Recognition of a Cu-Zn superoxide dismutase by a designed nanobody

The target was a Cu-Zn superoxide dismutase from Thermodesulfobacteriota, with the sequence: MHLKSLFAVGCTLTLLTAAGNAAGQEKAGAVATLTGTEGKGFGTVSFTEGPHGLLLEADLENLPPGTLAFHLHATGACSPDFKAAGGHLNPTNKKHGVLAAEGPHLGDMPNIHVPPSGKVQFELFLPDLNLDKGENQLLDQDGTSVIIHKQSDDYKTDPAGGAGDRIACGVVKK

The starting binder was a nanobody of 114 residues: QVQLQESGGGLVQAGGSLRLSCAASGSTRSLIFEGWYRQAPGKQREFVAISFGRIIMIAGSVKGRFTISRDNAKNTVYLQMNSLEPEDTAVYYCNVGTIDGDYWGQGTQVTVSA

Predicted starting complex, target first:
Amino acid sequence: MHLKSLFAVGCTLTLLTAAGNAAGQEKAGAVATLTGTEGKGFGTVSFTEGPHGLLLEADLENLPPGTLAFHLHATGACSPDFKAAGGHLNPTNKKHGVLAAEGPHLGDMPNIHVPPSGKVQFELFLPDLNLDKGENQLLDQDGTSVIIHKQSDDYKTDPAGGAGDRIACGVVKK
Amino acid sequence: QVQLQESGGGLVQAGGSLRLSCAASGSTRSLIFEGWYRQAPGKQREFVAISFGRIIMIAGSVKGRFTISRDNAKNTVYLQMNSLEPEDTAVYYCNVGTIDGDYWGQGTQVTVSA
């Protein structure tokens, strides 16, 4: 739910059918808080479940400028060196890359484009993912993590698009 | 090879709307992602909206105002731009991706006056 600004000023009549909400926080079903290997904060990625998939919302900061790979990884662990996150989320055993004939991984996402400020905000609609039920769950027994890489994803080269080192990681948690 | 033809740019007053079109021709059977980027004077090109397989990605700065869509019969991707602000003034570029690489349009100017 979101109320329009004008209704909030004079709308004593519209609240009878809507549950009271704390400022949109009820919409997020899970959040990943991204940190670097030395504890630097990089912001958050939240997941909201809808009837047709997940809405991912990112509010990121302190990132190096440029084009960086952004992926979901198959294990909900970031310690000790982000290798604990495993490979890309890939329940159907495909190859990496949306531009690869035998791809993509379920966790393969568009690159993010970080401006000089180091701050980037975006949303993704993920039509084939579910949070914790049905097929293609993020919160199965292994969990899921969000990883940002140092370099861009070439969208084609198995297993990680040539994206280089993992510079930020956050475990997806309810 | 893929060729891209952008259209729909122009001058509009703040609060107005524009619809950009990007028609793809050539070897279009392998189109996999399509998107819009923009570049304002003196700034780096920035992402606006991408259709990436079935995933839709929208920049936070245009969330709730811009919508990306596609007409598969015409191989055309659209950017519907509502509630335009002067900060949206930029050259808008269409980008499409194929197995053989990605392609960029020449850009279309959008100018939003106060």

The site comprised a target strand, Gln121 to Leu126, and neighboring loops. The binder's CDR2 region lay along this strand, with Ile56, Ile58 and framework Gly60 making backbone hydrogen bonds to target Phe125, Glu123 and Gln121. Binder Phe52, Ile55 and Met57 covered a nonpolar patch around target Pro110 and Leu124, while binder Arg54 paired with target Asp128, and binder Lys63 with target Glu57 and Glu123. CDR1 and CDR3 met the target loops bearing Val98, Leu99, Tyr155 and Lys156.

None of these binders was made or assayed; all structures and binding effects were computed. Residues are numbered sequentially along each chain, without an antibody scheme. Each variant was built from and compared with the reference, the best design up to that point, initially the starting binder.

When introduced together, p.Phe52Leu, p.Met57Phe, p.Gly97Tyr and p.Thr98Asn greatly impaired predicted binding. No reliable pose emerged. Binder Phe52 and Met57 had both rested on target Pro110, so shrinking one while making the other bulky and rigid may have spoiled the fit, although the CDR3 edits could also have contributed.

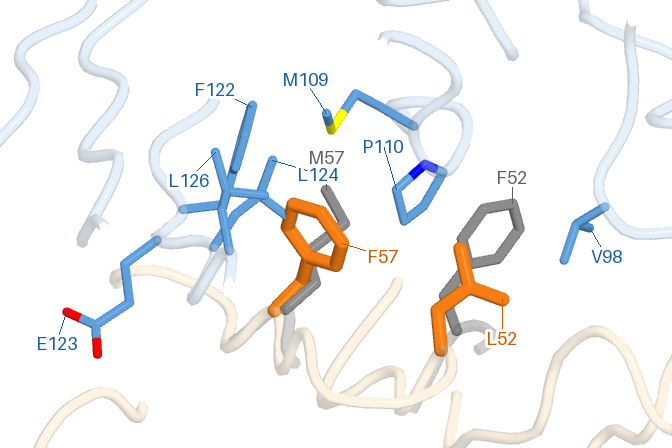
Binder edits p.Met57Phe and p.Phe52Leu are laid onto the reference pose near target Pro110, Phe122 and Leu124, with old side chains gray, new ones orange and target residues blue. Each close-up shows one of several predicted models, with close polar atoms joined by dashes; a bond that most other predictions lack is treated as absent in the text.

On this prediction, p.Ile32Val, p.Phe52Val, p.Ile55Val and p.Ala59Asn would make binding much weaker. Valine at binder position 52 no longer reached target Met109 or Tyr155, and valine at 55 lost target Met109 and Leu124. Contacts at 32 and 59 changed little, so thinner coverage of the nonpolar patch was the likeliest cause.

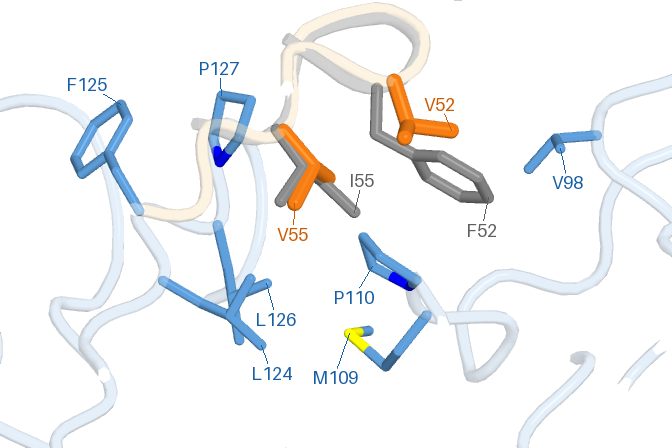
Binder edits p.Ile55Val and p.Phe52Val are shown with target Met109, Pro110, Leu124 and Leu126.

Modeling suggested that p.Arg54Lys with p.Met57Arg greatly loosened binding relative to the reference. The variant could not be placed with confidence. The first edit preserved the positive charge that had faced target Asp128, but the second put a charge where methionine had lain among target Pro110, Ile112, Phe122 and Leu124. Burying arginine without a partner is costly, which made it the stronger suspect.

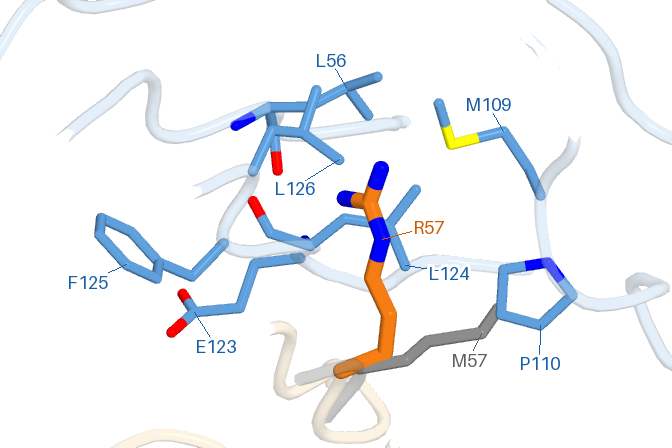
Binder edit p.Met57Arg is laid onto the reference pose beside target Pro110, Glu123 and Leu124.

Per the model, p.Thr98Asn alone probably did not alter affinity, and it was not retained. Both side chains only grazed target Leu99. This edit was therefore unlikely to explain, by itself, the loss in the first variant.

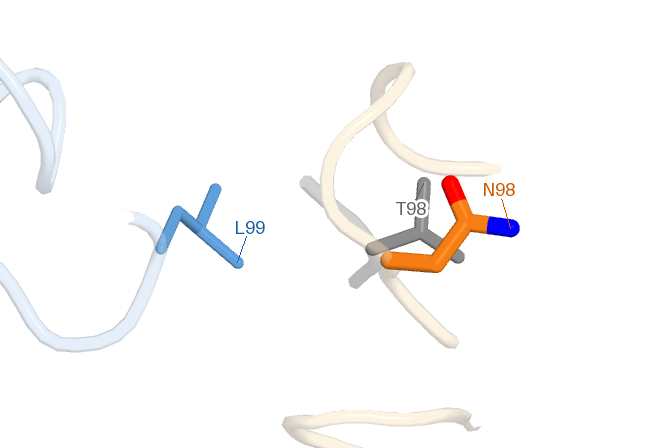
Binder edit p.Thr98Asn is shown beside target Leu99.

Once in the binder, p.Ile32Val, p.Arg54Glu, p.Ile55Thr and p.Ile58Leu severely impaired predicted binding. There was no dependable pose to inspect. Judging from the old contacts, binder Glu54 would have faced the like charge of target Asp128, and Thr55 would have offered less surface to the nonpolar patch.

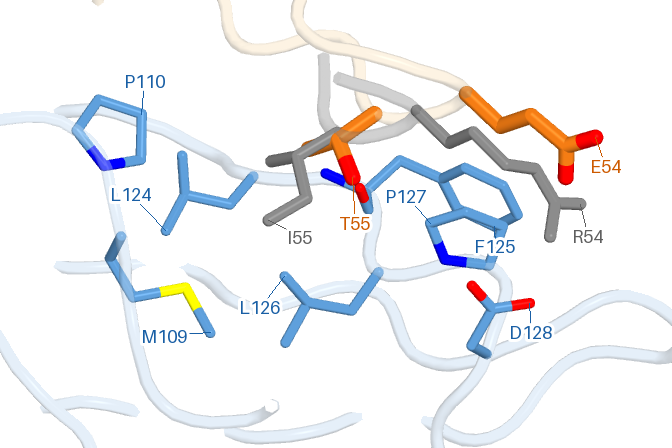
Binder edits p.Ile55Thr and p.Arg54Glu are laid onto the reference pose near target Leu126, Pro127 and Asp128.

By the calculation, p.Ile55Leu would leave binding about the same, so the reference stood. Leucine kept contact with target Met109 and Leu126 but gave up Pro110 and Leu124. The exact packing of the isoleucine thus appeared dispensable.

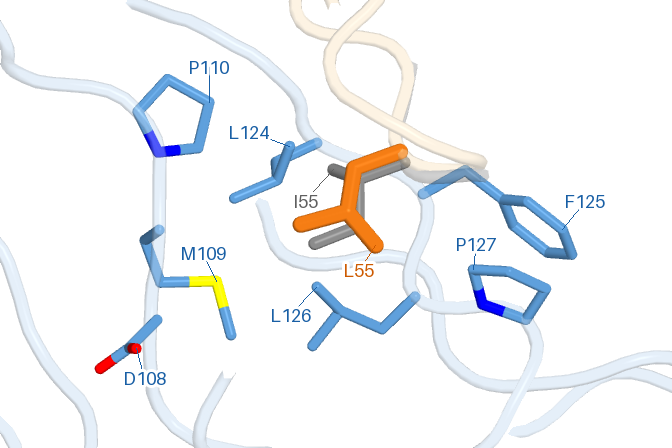
Binder edit p.Ile55Leu is shown with target Met109, Pro110, Leu124 and Leu126.

The modeled complex suggested that p.Phe52Leu with p.Ile56Leu loosened binding. Binder Leu56 preserved the backbone bond to target Phe125, whereas Leu52 lost target Met109 and Tyr155. The unedited binder Ile55 also parted from target Met109 and Leu124, so removing the aromatic ring may have disturbed the packing around it.

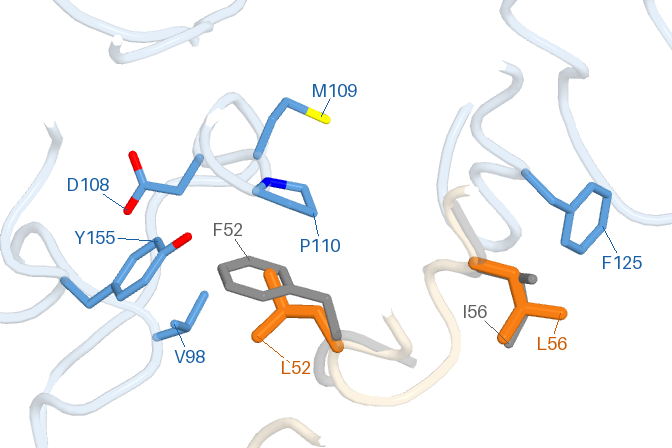
Binder edits p.Phe52Leu and p.Ile56Leu are shown with target Met109, Pro110, Phe125 and Tyr155.

According to the model, p.Ile32Val, p.Ile55Arg, p.Ile58Ala and p.Ile99Leu probably boosted affinity, and this variant became the reference. Where isoleucine had offered only nonpolar contact, binder Arg55 formed a salt bridge with target Asp128 and hydrogen bonds to the backbone of target Leu106 and Asp108, while still touching Leu126. Arginine suits such a boundary, since its stem can lie on nonpolar surface while its charged tip reaches polar groups. Binder Leu99 gained contact with target Leu99, Ala100 and Ala101, and binder positions 32 and 58 kept their interactions. The pose shifted, moving binder Phe52 from target Val98 and Met109 onto Leu124, and binder Phe33 away from target Tyr155. The arginine network was a plausible source of the gain, but no variant isolated it.

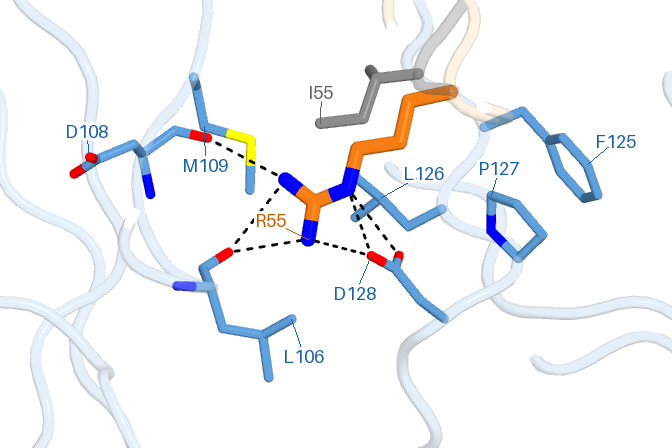
Binder edit p.Ile55Arg is shown with target Leu106, Asp108, Leu126 and Asp128.

When introduced into this binder, p.Ile56Trp improved predicted binding and was carried forward. Isoleucine had contributed only a backbone bond to target Phe125. Tryptophan kept that bond and laid its broad ring against target Glu123 and Phe125. The gain belonged to this single edit and probably came from covering more of the strand.

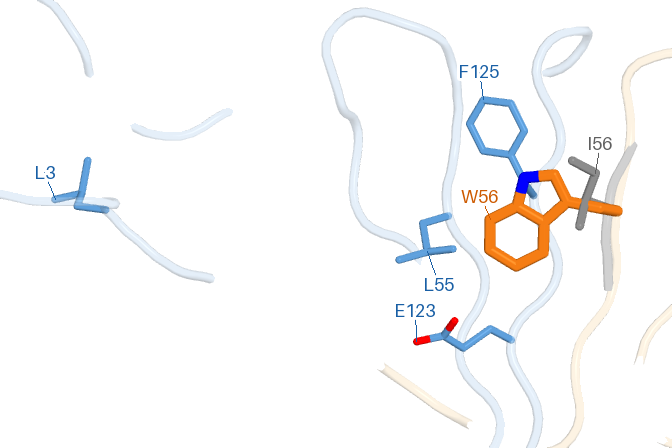
Binder edit p.Ile56Trp is shown with target Leu55, Glu123 and Phe125.

On this prediction, p.Phe52Thr with p.Trp56His would make binding far weaker. The model found no convincing arrangement. Both edits substituted smaller, more polar side chains for large aromatic ones, presumably sacrificing packing against target Pro110 and Leu124 and against target Glu123 and Phe125.

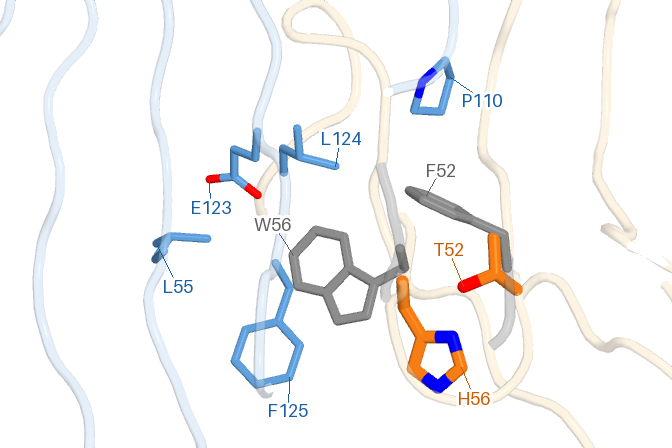
Binder edits p.Trp56His and p.Phe52Thr are laid onto the reference pose near target Pro110, Leu124 and Phe125.

Modeling indicated that p.Val32Ile, p.Arg55Tyr, p.Ala58Gly and p.Gly101Ala sharply loosened binding. The pose was uncertain. Tyrosine could not have reproduced the salt bridge to target Asp128, and glycine may have made the binder too flexible where it paired with target Glu123.

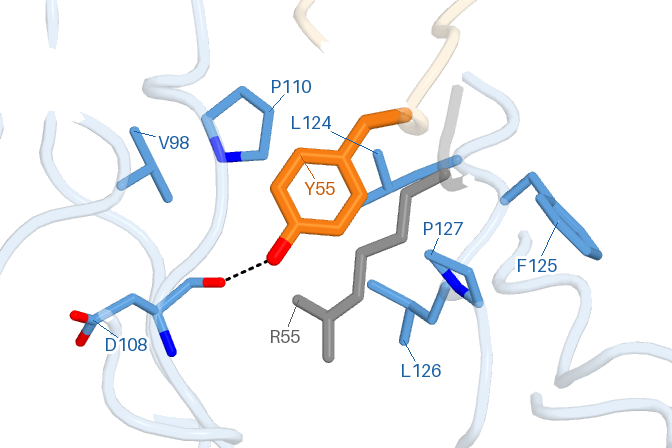
Binder edit p.Arg55Tyr is shown with target Asp108, Pro110, Leu126 and Pro127.

Per the model, p.Val32Ile alone probably left affinity unchanged, and valine stayed. Either residue lay against target Val98 and Leu99. This indifference suggested that the other edits mattered more in the combined variants involving binder position 32.

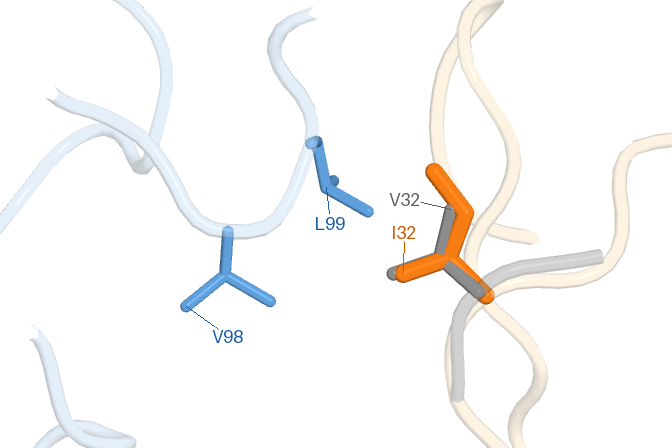
Binder edit p.Val32Ile is shown with target Val98 and Leu99.

Introduced as a pair, p.Trp56Pro and p.Leu99Lys greatly impaired predicted binding. No trustworthy complex resulted. Proline removed the tryptophan ring and, lacking an amide hydrogen, probably disrupted backbone pairing with target Phe125. Lysine brought a charge to a position that had touched the nonpolar target residues Leu99, Ala100 and Ala101.

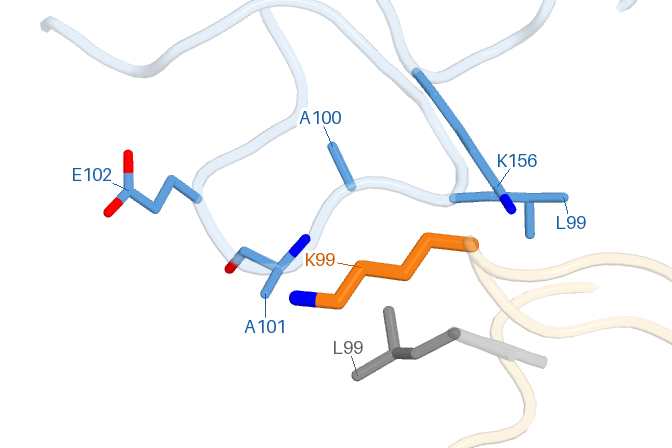
Binder edit p.Leu99Lys is laid onto the reference pose near target Leu99, Ala100, Ala101 and Lys156.

As computed, p.Phe33Leu, p.Arg55Asp, p.Ala58Val and p.Gly97Leu would make binding much weaker. Binder Asp55 lost the hydrogen bonds to target Leu106 and Asp108 and set a negative charge beside target Asp128. This reversal plausibly outweighed a restored salt bridge from binder Arg54 to that aspartate, as well as new contacts from binder Leu33 and Leu97 to target Tyr155. Binder Val58 kept its backbone bond, while binder Leu99 lost target Ala101.

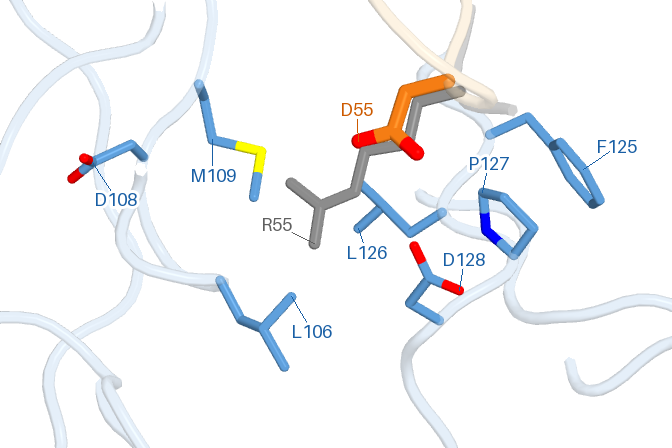
Binder edit p.Arg55Asp is shown with target Leu106, Asp108 and Asp128.

The modeled complex suggested that p.Phe33Ile with p.Gly97Gln tightened binding, and both edits entered the reference. Phenylalanine had touched only target Leu99, whereas isoleucine also reached Val98 and Tyr155. Binder Gln97 merely brushed this surface. Nearby, binder Leu31, Phe52 and Leu99 gained contact with target Leu99, Val98 and Lys156, respectively, as binder Val32 drew back and binder Phe47 left target His113. A better seating of the loops seemed likely, although the two edits were not separated.

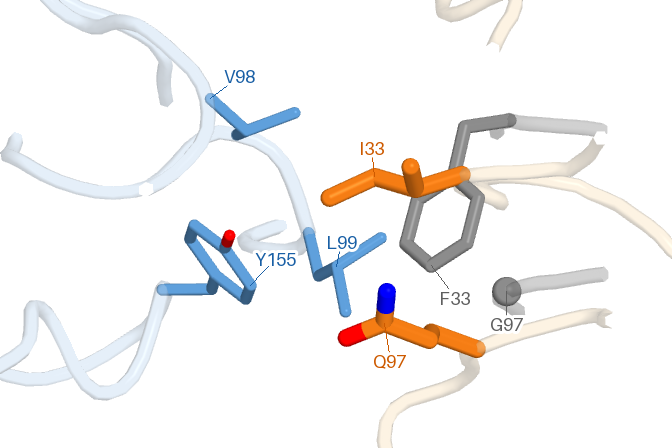
Binder edits p.Phe33Ile and p.Gly97Gln are shown with target Val98, Leu99 and Tyr155.

In the model, p.Ile33Met, p.Met57Ile, p.Ala58Pro and p.Thr98Pro probably lowered affinity by a wide margin. The binder's placement was unresolved. Proline at 58 would be expected to disturb backbone pairing with target Glu123, and branched isoleucine may have fitted target Pro110, Phe122 and Leu124 less well than flexible methionine.

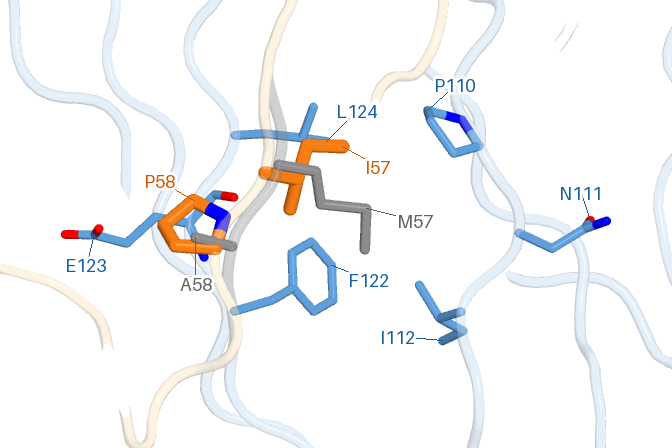
Binder edits p.Met57Ile and p.Ala58Pro are laid onto the reference pose near target Pro110, Phe122, Glu123 and Leu124.

When introduced into this binder, p.Val32Phe had essentially no effect on predicted binding and was not kept. Valine now only skimmed target Leu99, and the larger ring did no more.

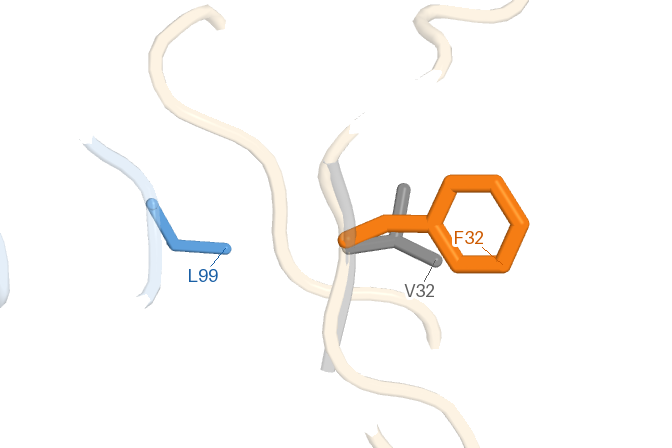
Binder edit p.Val32Phe is shown beside target Leu99.

The best design overall carried p.Ile32Val, p.Phe33Ile, p.Ile55Arg, p.Ile56Trp, p.Ile58Ala, p.Gly97Gln and p.Ile99Leu. It was predicted to bind far better than the starting binder, through a confidently modeled interface. Its sequence was: QVQLQESGGGLVQAGGSLRLSCAASGSTRSLVIEGWYRQAPGKQREFVAISFGRRWMAAGSVKGRFTISRDNAKNTVYLQMNSLEPEDTAVYYCNVQTLDGDYWGQGTQVTVSA

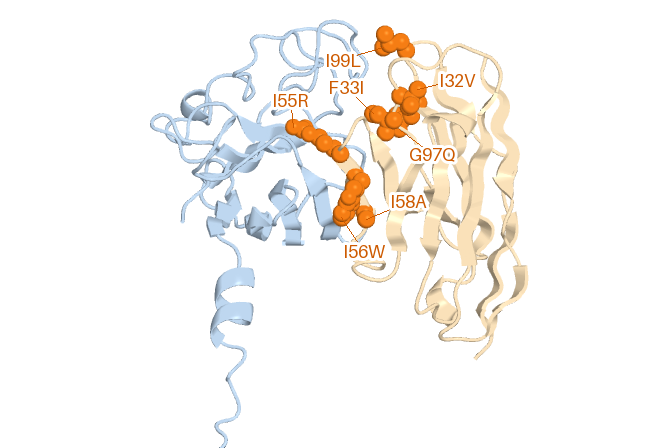
The whole final complex is shown with the target pale blue, the binder pale orange and the side chains that differ from the start as orange spheres.

The predictions favored a binder whose backbone at positions 56, 58 and 60 paired with the target strand, with tryptophan at 56 covering target Glu123 and Phe125. They favored aromatic Phe52 and flexible, nonpolar Met57 over the target's Pro110 and Leu124 patch, and a long, positive Arg55 reaching target Asp128 and the nearby loop backbone. At the target's Leu99 loop, the preferred design used aliphatic side chains at binder positions 31, 33 and 99, while position 32 tolerated several nonpolar residues and 98 accepted asparagine. The predictions disfavored smaller residues at binder position 52, charged or differently shaped ones at 57, acids at 54 or 55, and proline in the paired strand. Those cautions were inferred from combined edits, whereas the predicted benefit of Trp56 was seen on its own.